Client: The target is the polymer-forming protein from Desulfovibrio litoralis.

Target sequence: MSKDEFNAFLGTGTIYEGHLNFSGAVRIDGQFKGDIESDGTLILGKDAKVQATVHVGQLIVSGCITGEMKIAKKTIIHKTARLIGTLNTPVLVMEEGAVVQGTVNMLQGDAAIQSVGLVGELSEGKVELIE

Starting binder: SNLEEFMKEVMRIMDRYWRLLRRRGVKNPVAYINGTKVDEKGTMRTRMEFTEKDEDGEEKYLGEIEIEAKDGKVRIIKKKYLN

Co-folded model of the target and the binder:
Amino acid sequence: MSKDEFNAFLGTGTIYEGHLNFSGAVRIDGQFKGDIESDGTLILGKDAKVQATVHVGQLIVSGCITGEMKIAKKTIIHKTARLIGTLNTPVLVMEEGAVVQGTVNMLQGDAAIQSVGLVGELSEGKVELIE
Amino acid sequence: SNLEEFMKEVMRIMDRYWRLLRRRGVKNPVAYINGTKVDEKGTMRTRMEFTEKDEDGEEKYLGEIEIEAKDGKVRIIKKKYLN
């Protein structure tokens, strides 16, 4: 999203609980609890503390978020970020230092339809990301 | 799920390469992970690129790997500039 499409800013000290639906771009630097829906870009600043179900086009995180995140296009996780829960995103950009704890799913396109009957032999060498 | 387990290995491999890059003097490594492709036989593949980010936010490409889960094993099947 371009700077021209920035629609709202929830600054440090804002405390909101509810449902947020938007187009374009929204930045949150404060506290939010609830649900967030958009085809646009959600930006969480370093001071953000968000507990939400998130369905957005693009997610950019520098602060803290907990919940379920379904991202349509791209997730960018900066070094200061803490992300806890379930993240579904087709593209992930991650800076060293960031913390992601929980489940990350990165399935693209129609591959999910083809995978239903064909997966099942993957070994489980699995470790969550560490800080 | 098998996809979730694959992604855990992808993230673990990312962490190992971050440590490798840090040992080589890279200060702020960044990983770009493209979405997982699954073929009709259940083989899973994802591609990961690494950059170095300076204090001004400029990024320099360092290299890339491709990771595959096939026949119950996860392995790196391609590398560029990351030996």

Consultant: Every structure and binding outcome here is a computed prediction, not a laboratory measurement.

Client: The first step pairs two binder swaps, W18S and G35D. W18, in the first helix, rests on target M94, E95 and E96, while loop residue G35 makes a backbone hydrogen bond with target P90. Does the variant bind more tightly than our starting baseline?

Consultant: No, far less tightly by prediction, and no reliable complex emerges. Serine gives up a broad aromatic surface, and aspartate may crowd a turn suited to glycine. Either could be responsible, and neither is kept.

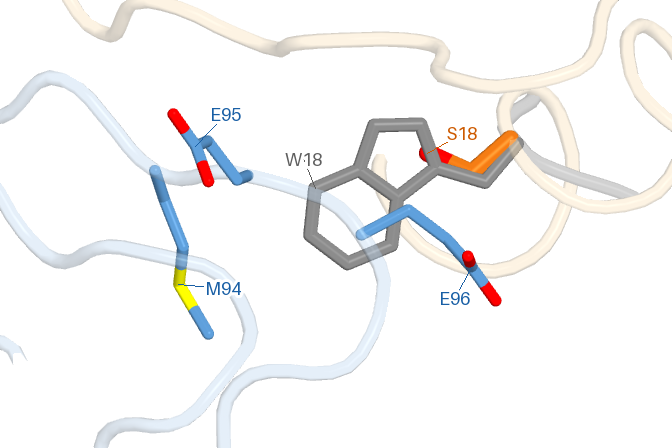
W18S overlaid on the earlier pose near target M94, E95 and E96, with the old side chain gray, the new one orange and target residues blue. These views use one predicted model apiece and draw its polar contacts as dashes; the discussion ignores those that don't recur across predictions.

Client: Binder Y32, on the first strand, lies against target V93. Is binding worse or better with Y32E?

Consultant: Worse, in the prediction. Glutamate touches target V91 and V93, and binder R22 gains contact with target E96. A charged group probably covers those greasy valines less well than a ring does, so tyrosine stays.

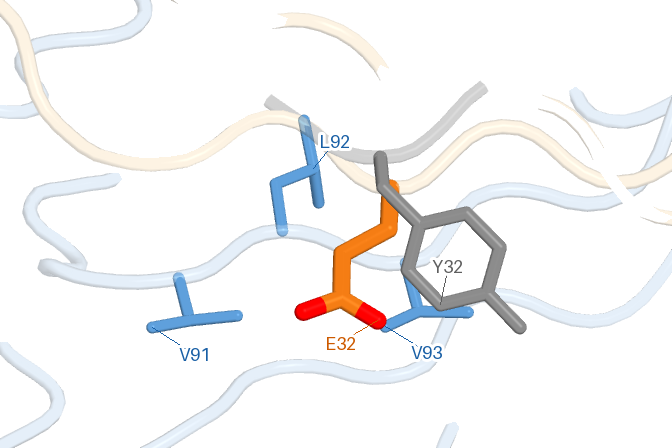
Y32E beside target V91, L92 and V93.

Client: Next come E4Y and T36H. The binder's helical E4 touches target T103, and its loop residue T36 hydrogen-bonds to the backbone of target M106 and Q108. Would you expect the pair to loosen the hold?

Consultant: Yes, the predicted hold is much looser. The binder shifts, with Y4 still on T103 and H36 against target M106 and L107, but the hydrogen bonds at 36 vanish. That loss may explain it, though the swaps can't be judged separately. Both are dropped.

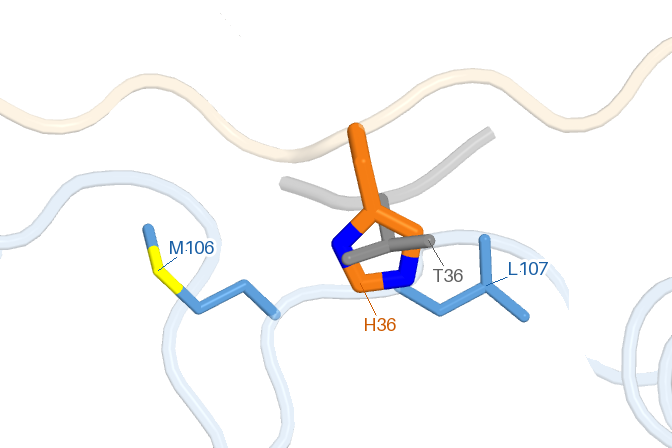
T36H beside target M106 and L107.

Client: N2, at the start of the binder's first helix, contacts target L122. Does N2G bind more tightly than the baseline?

Consultant: No, about as tightly, by prediction. Glycine only grazes L122, so the original contact seems to contribute little. The baseline keeps N2.

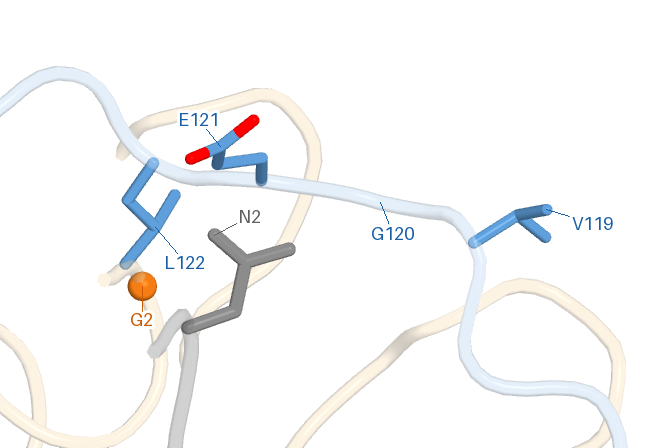
N2G near target V119, G120, E121 and L122.

Client: Binder A31, on the first strand, pairs its backbone with target M94. Is binding worse or better with A31E?

Consultant: Predicted binding is far worse, with no dependable docking arrangement. A longer, charged side chain beside the methionine probably obstructs the close approach that strand pairing needs. Alanine stays.

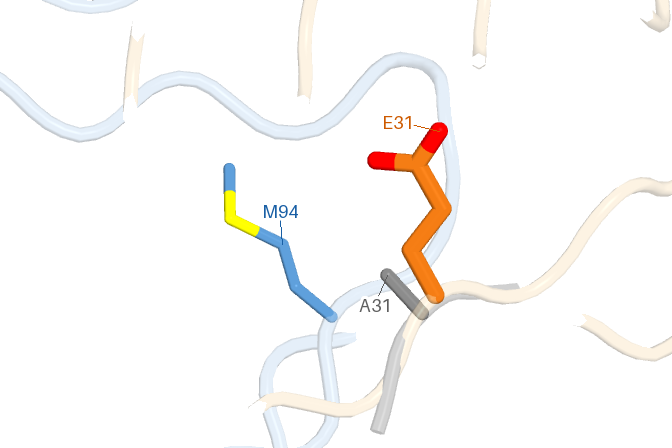
A31E overlaid on the earlier pose near target M94.

Client: Binder K41 sits in a loop, without lasting target contact. Would you expect K41R to loosen the hold?

Consultant: No, the computed hold is essentially unchanged. Arginine preserves the positive charge and finds no regular partner either. We retain K41.

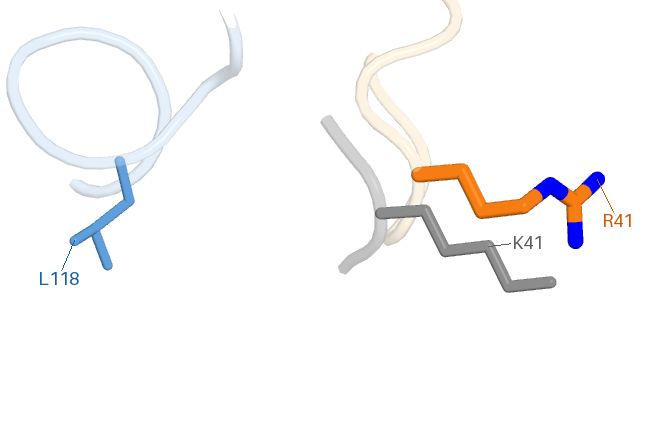
K41R with target L118.

Client: Back to binder T36 and its hydrogen bonds to target M106 and Q108. Does T36V bind more tightly than the baseline?

Consultant: Yes, more tightly in the prediction. The pose adjusts, both backbone-to-backbone bonds survive, and valine nestles against M106. It has threonine's branched shape with a methyl replacing the hydroxyl, which likely suits methionine without the bulk of the earlier histidine. T36V joins the baseline.

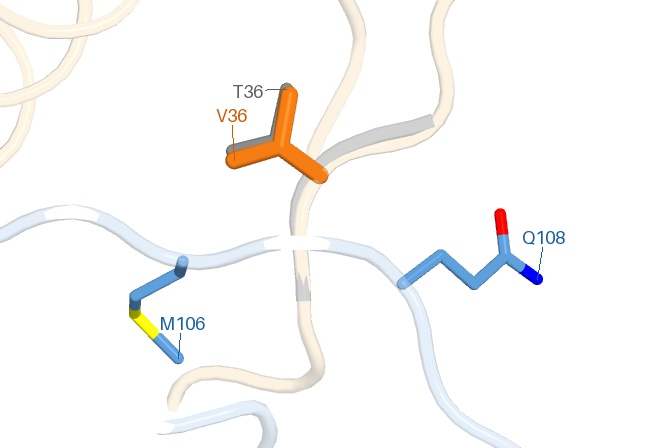
T36V overlaid on the new pose beside target M106 and Q108.

Client: Now take E4T with N34L. Binder E4 rests on target T103, and the binder's loop residue N34 brushes target P90 and V91. Is binding worse or better?

Consultant: It is predicted to be worse. The binder moves, T4 has no persistent contact, and L34 only skims target P90, V91 and M106. Threonine may be too short to reach T103, but leucine could share the blame. Neither carries forward.

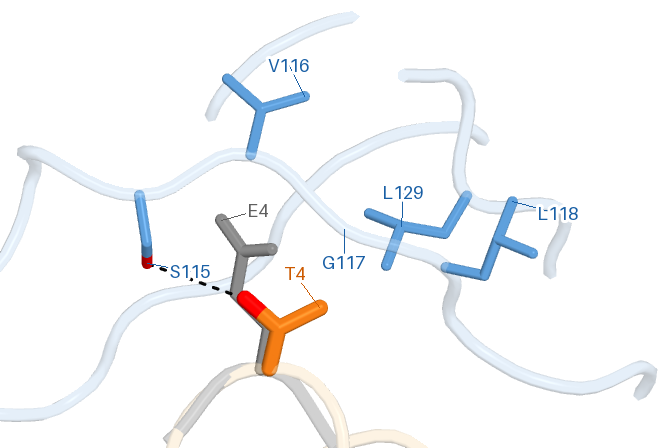
E4T overlaid on the new pose, with target S115, V116, G117 and L118.

Client: Binder I33, on the first strand, pairs its backbone with target L92 and presses against L92 and M106. Would you expect I33F to loosen the hold?

Consultant: Yes, the modelled hold loosens greatly. Phenylalanine keeps those contacts, but the pose changes and binder M11 trades target M94 for V104. The ring seems too bulky for this hydrophobic spot, displacing the packing around it. Isoleucine remains.

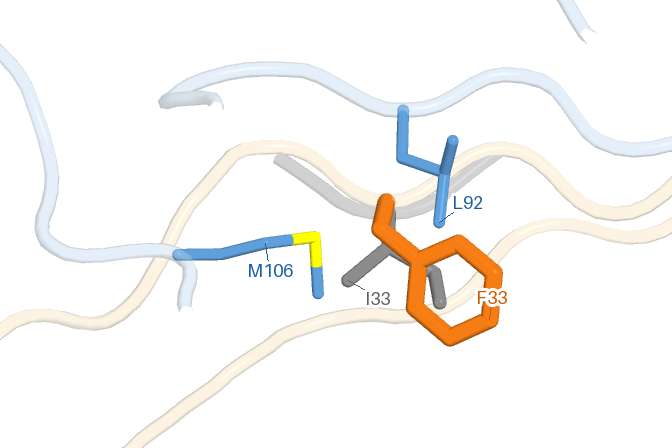
I33F overlaid on the new pose beside target L92 and M106.

Client: M14, in the binder's first helix, leans on target M94. Does M14Y bind more tightly than the baseline?

Consultant: No, predicted binding is far weaker, and the partners find no convincing fit. Flexible methionine can mold itself to its neighbor, whereas a rigid ring with a hydroxyl probably cannot. M14 stays.

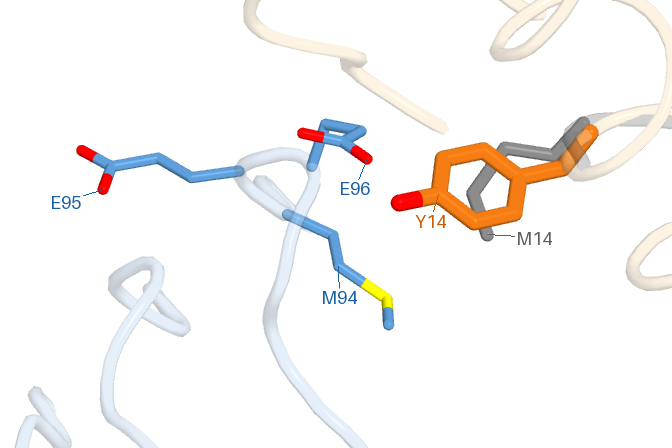
M14Y overlaid on the earlier pose near target M94, E95 and E96.

Client: Binder V38, on the second strand, has no consistent target contact in the current baseline. Is binding worse or better with V38E?

Consultant: Better, according to the prediction. The binder repositions, E38 lightly touches target L107 and D110, and binder V36 gains contact with L107. That extra packing may help, but the contacts don't explain why glutamate is favored, especially near an aspartate. V38E enters the baseline.

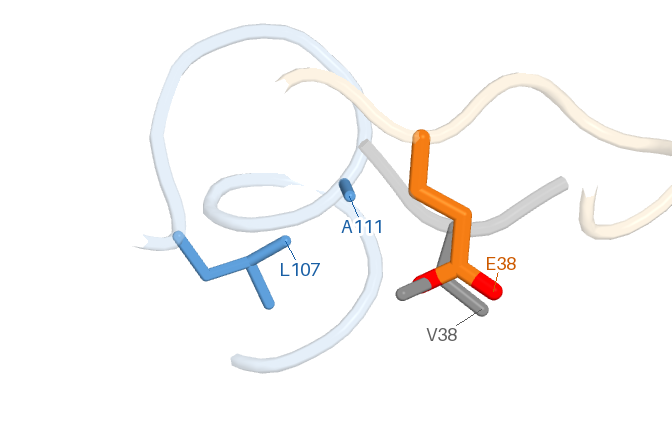
V38E near target L107 and A111.

Client: K53, on the binder's third strand, forms a salt bridge with target E95. Would you expect K53P to loosen the hold?

Consultant: No, the predicted hold is about the same. Proline makes no lasting target contact, the pose shifts, and binder V30 also leaves E95. The bridge appears dispensable, perhaps because water competes for both charges. With no gain, K53 stays.

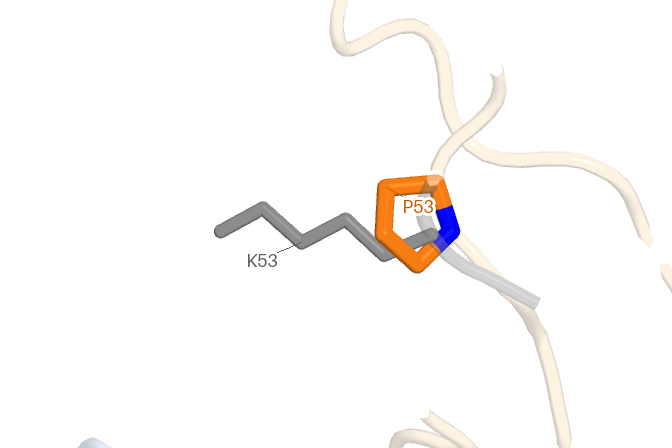
Close-up of K53P overlaid on the new pose.

Client: Binder E38 grazes target L107 and D110. Does E38F bind more tightly than the baseline?

Consultant: No, far less tightly in the model. Phenylalanine finds no stable partner and the binder shifts. Binder V36 loses its L107 contact and its backbone bond to target Q108, although binder R22 gains contact with target E96. Position 38 seems to act through the neighboring loop, faring better with a polar side chain than with hydrophobic valine or phenylalanine. We keep E38.

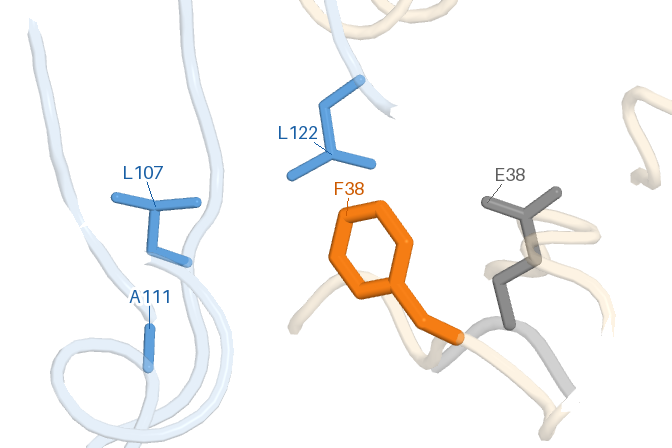
E38F with target L107, A111 and L122.

Client: The next step combines L3E and N34E. The binder's helical L3 lies on target N105 and L107, while its N34 skims target P90, V91 and Q108. Is binding worse or better?

Consultant: Predicted binding is better. In a shifted pose, E3 keeps leucine's contacts and adds a hydrogen bond to the target's M106 backbone. E34 meets target I113, S115 and V116, hydrogen-bonding to the V116 backbone. Binder Y32 also gains target V116 and G117, and binder K37 gains I113. The added bonds and broader contact may help, but neither swap alone can be credited. Both join the baseline.

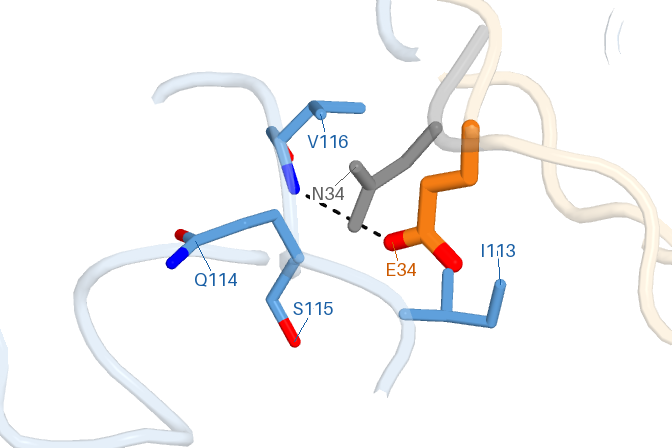
N34E overlaid on the new pose beside target I113, Q114, S115 and V116.

Client: Returning to binder A31 and its backbone bond with target M94, would you expect A31I to loosen the hold?

Consultant: Yes, the computed hold loosens. The bond survives, but binder M11 loses target M94 and binder V30 loses target E95. Since glutamate also fares poorly here, limited room is the likely reason, even for a hydrophobic residue. Alanine stays.

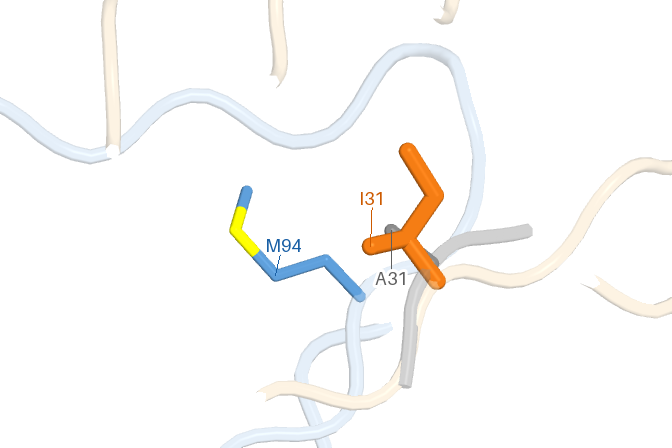
A31I beside target M94.

Client: Binder E34 contacts target I113, S115 and V116, with a hydrogen bond to the last. Does E34Y bind more tightly than the baseline?

Consultant: No, it is predicted to bind about as tightly. The pose changes and tyrosine settles on target V91, while binder Y32 loses V116 and G117 and binder K37 loses I113. Either the new packing compensates, or those contacts matter little and L3E supplies much of the earlier gain. E34 is retained.

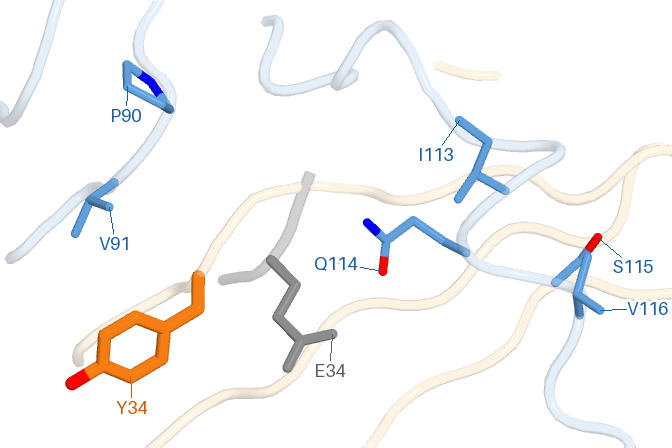
E34Y with target P90, V91, I113, S115 and V116.

Client: Binder M44, on the third strand, has no regular target contact. Is binding worse or better with M44L?

Consultant: Neither; the prediction is essentially unchanged. Leucine just brushes target L107, probably too lightly for this exchange of similar hydrophobic residues to matter. M44 stays.

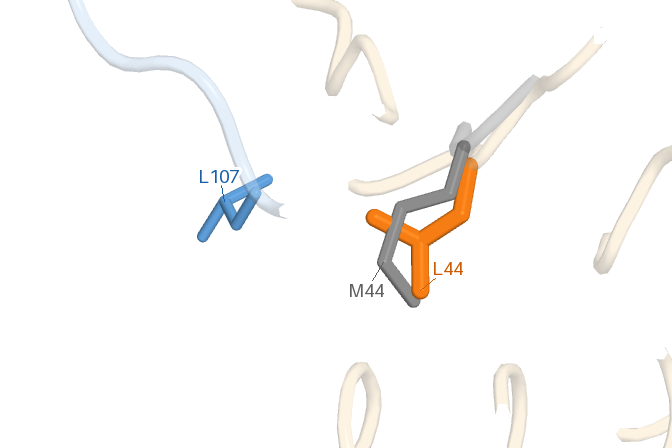
M44L near target L107.

Client: Which design comes out best overall?

Consultant: The one carrying L3E, N34E, T36V and V38E. It has a confidently modelled interface and is predicted to bind far better than the starting design.

Final binder: SNEEEFMKEVMRIMDRYWRLLRRRGVKNPVAYIEGVKEDEKGTMRTRMEFTEKDEDGEEKYLGEIEIEAKDGKVRIIKKKYLN

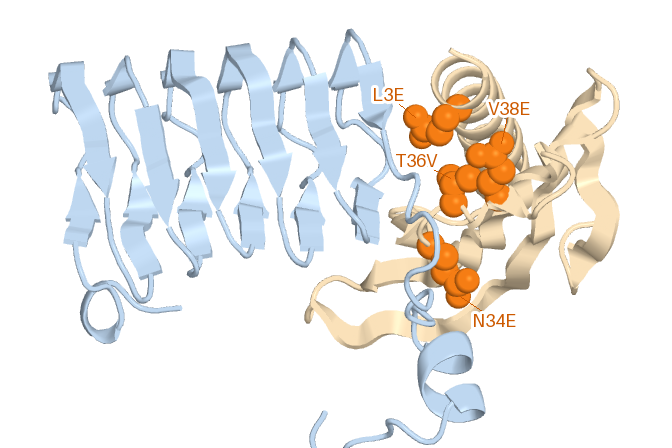
The final complex, with the target pale blue, the binder pale orange and the side chains that differ from the start shown as orange spheres.

Client: So what does this target want from a binder?

Consultant: The predictions favor backbone pairing supported by snug hydrophobic packing. Binder P29, A31, I33 and G35 pair with target E96, M94, L92 and P90, while the binder helix lays M7, M11, M14 and W18 over target V104, M106 and M94. Within the binder, they favor a small residue at 31, an aromatic at 32, a branched aliphatic at 33 and flexible methionine at 14. Position 36 does best with valine, keeping its backbone bonds to target M106 and Q108, and 38 with glutamate.

Binder E3, E4, W18 and G35 are sensible to keep, though the evidence comes only from paired swaps. Position 34 accepts glutamate or tyrosine, and the swaps at 2, 41, 44 and 53 make little predicted difference. Binder R47, E49, T51 and Y61 meet the target loop and helix from V116 to G120, but their importance is untested. The predictions argue against extra bulk at binder position 31, glutamate at 32, and aromatic rings at 14, 33 or 38.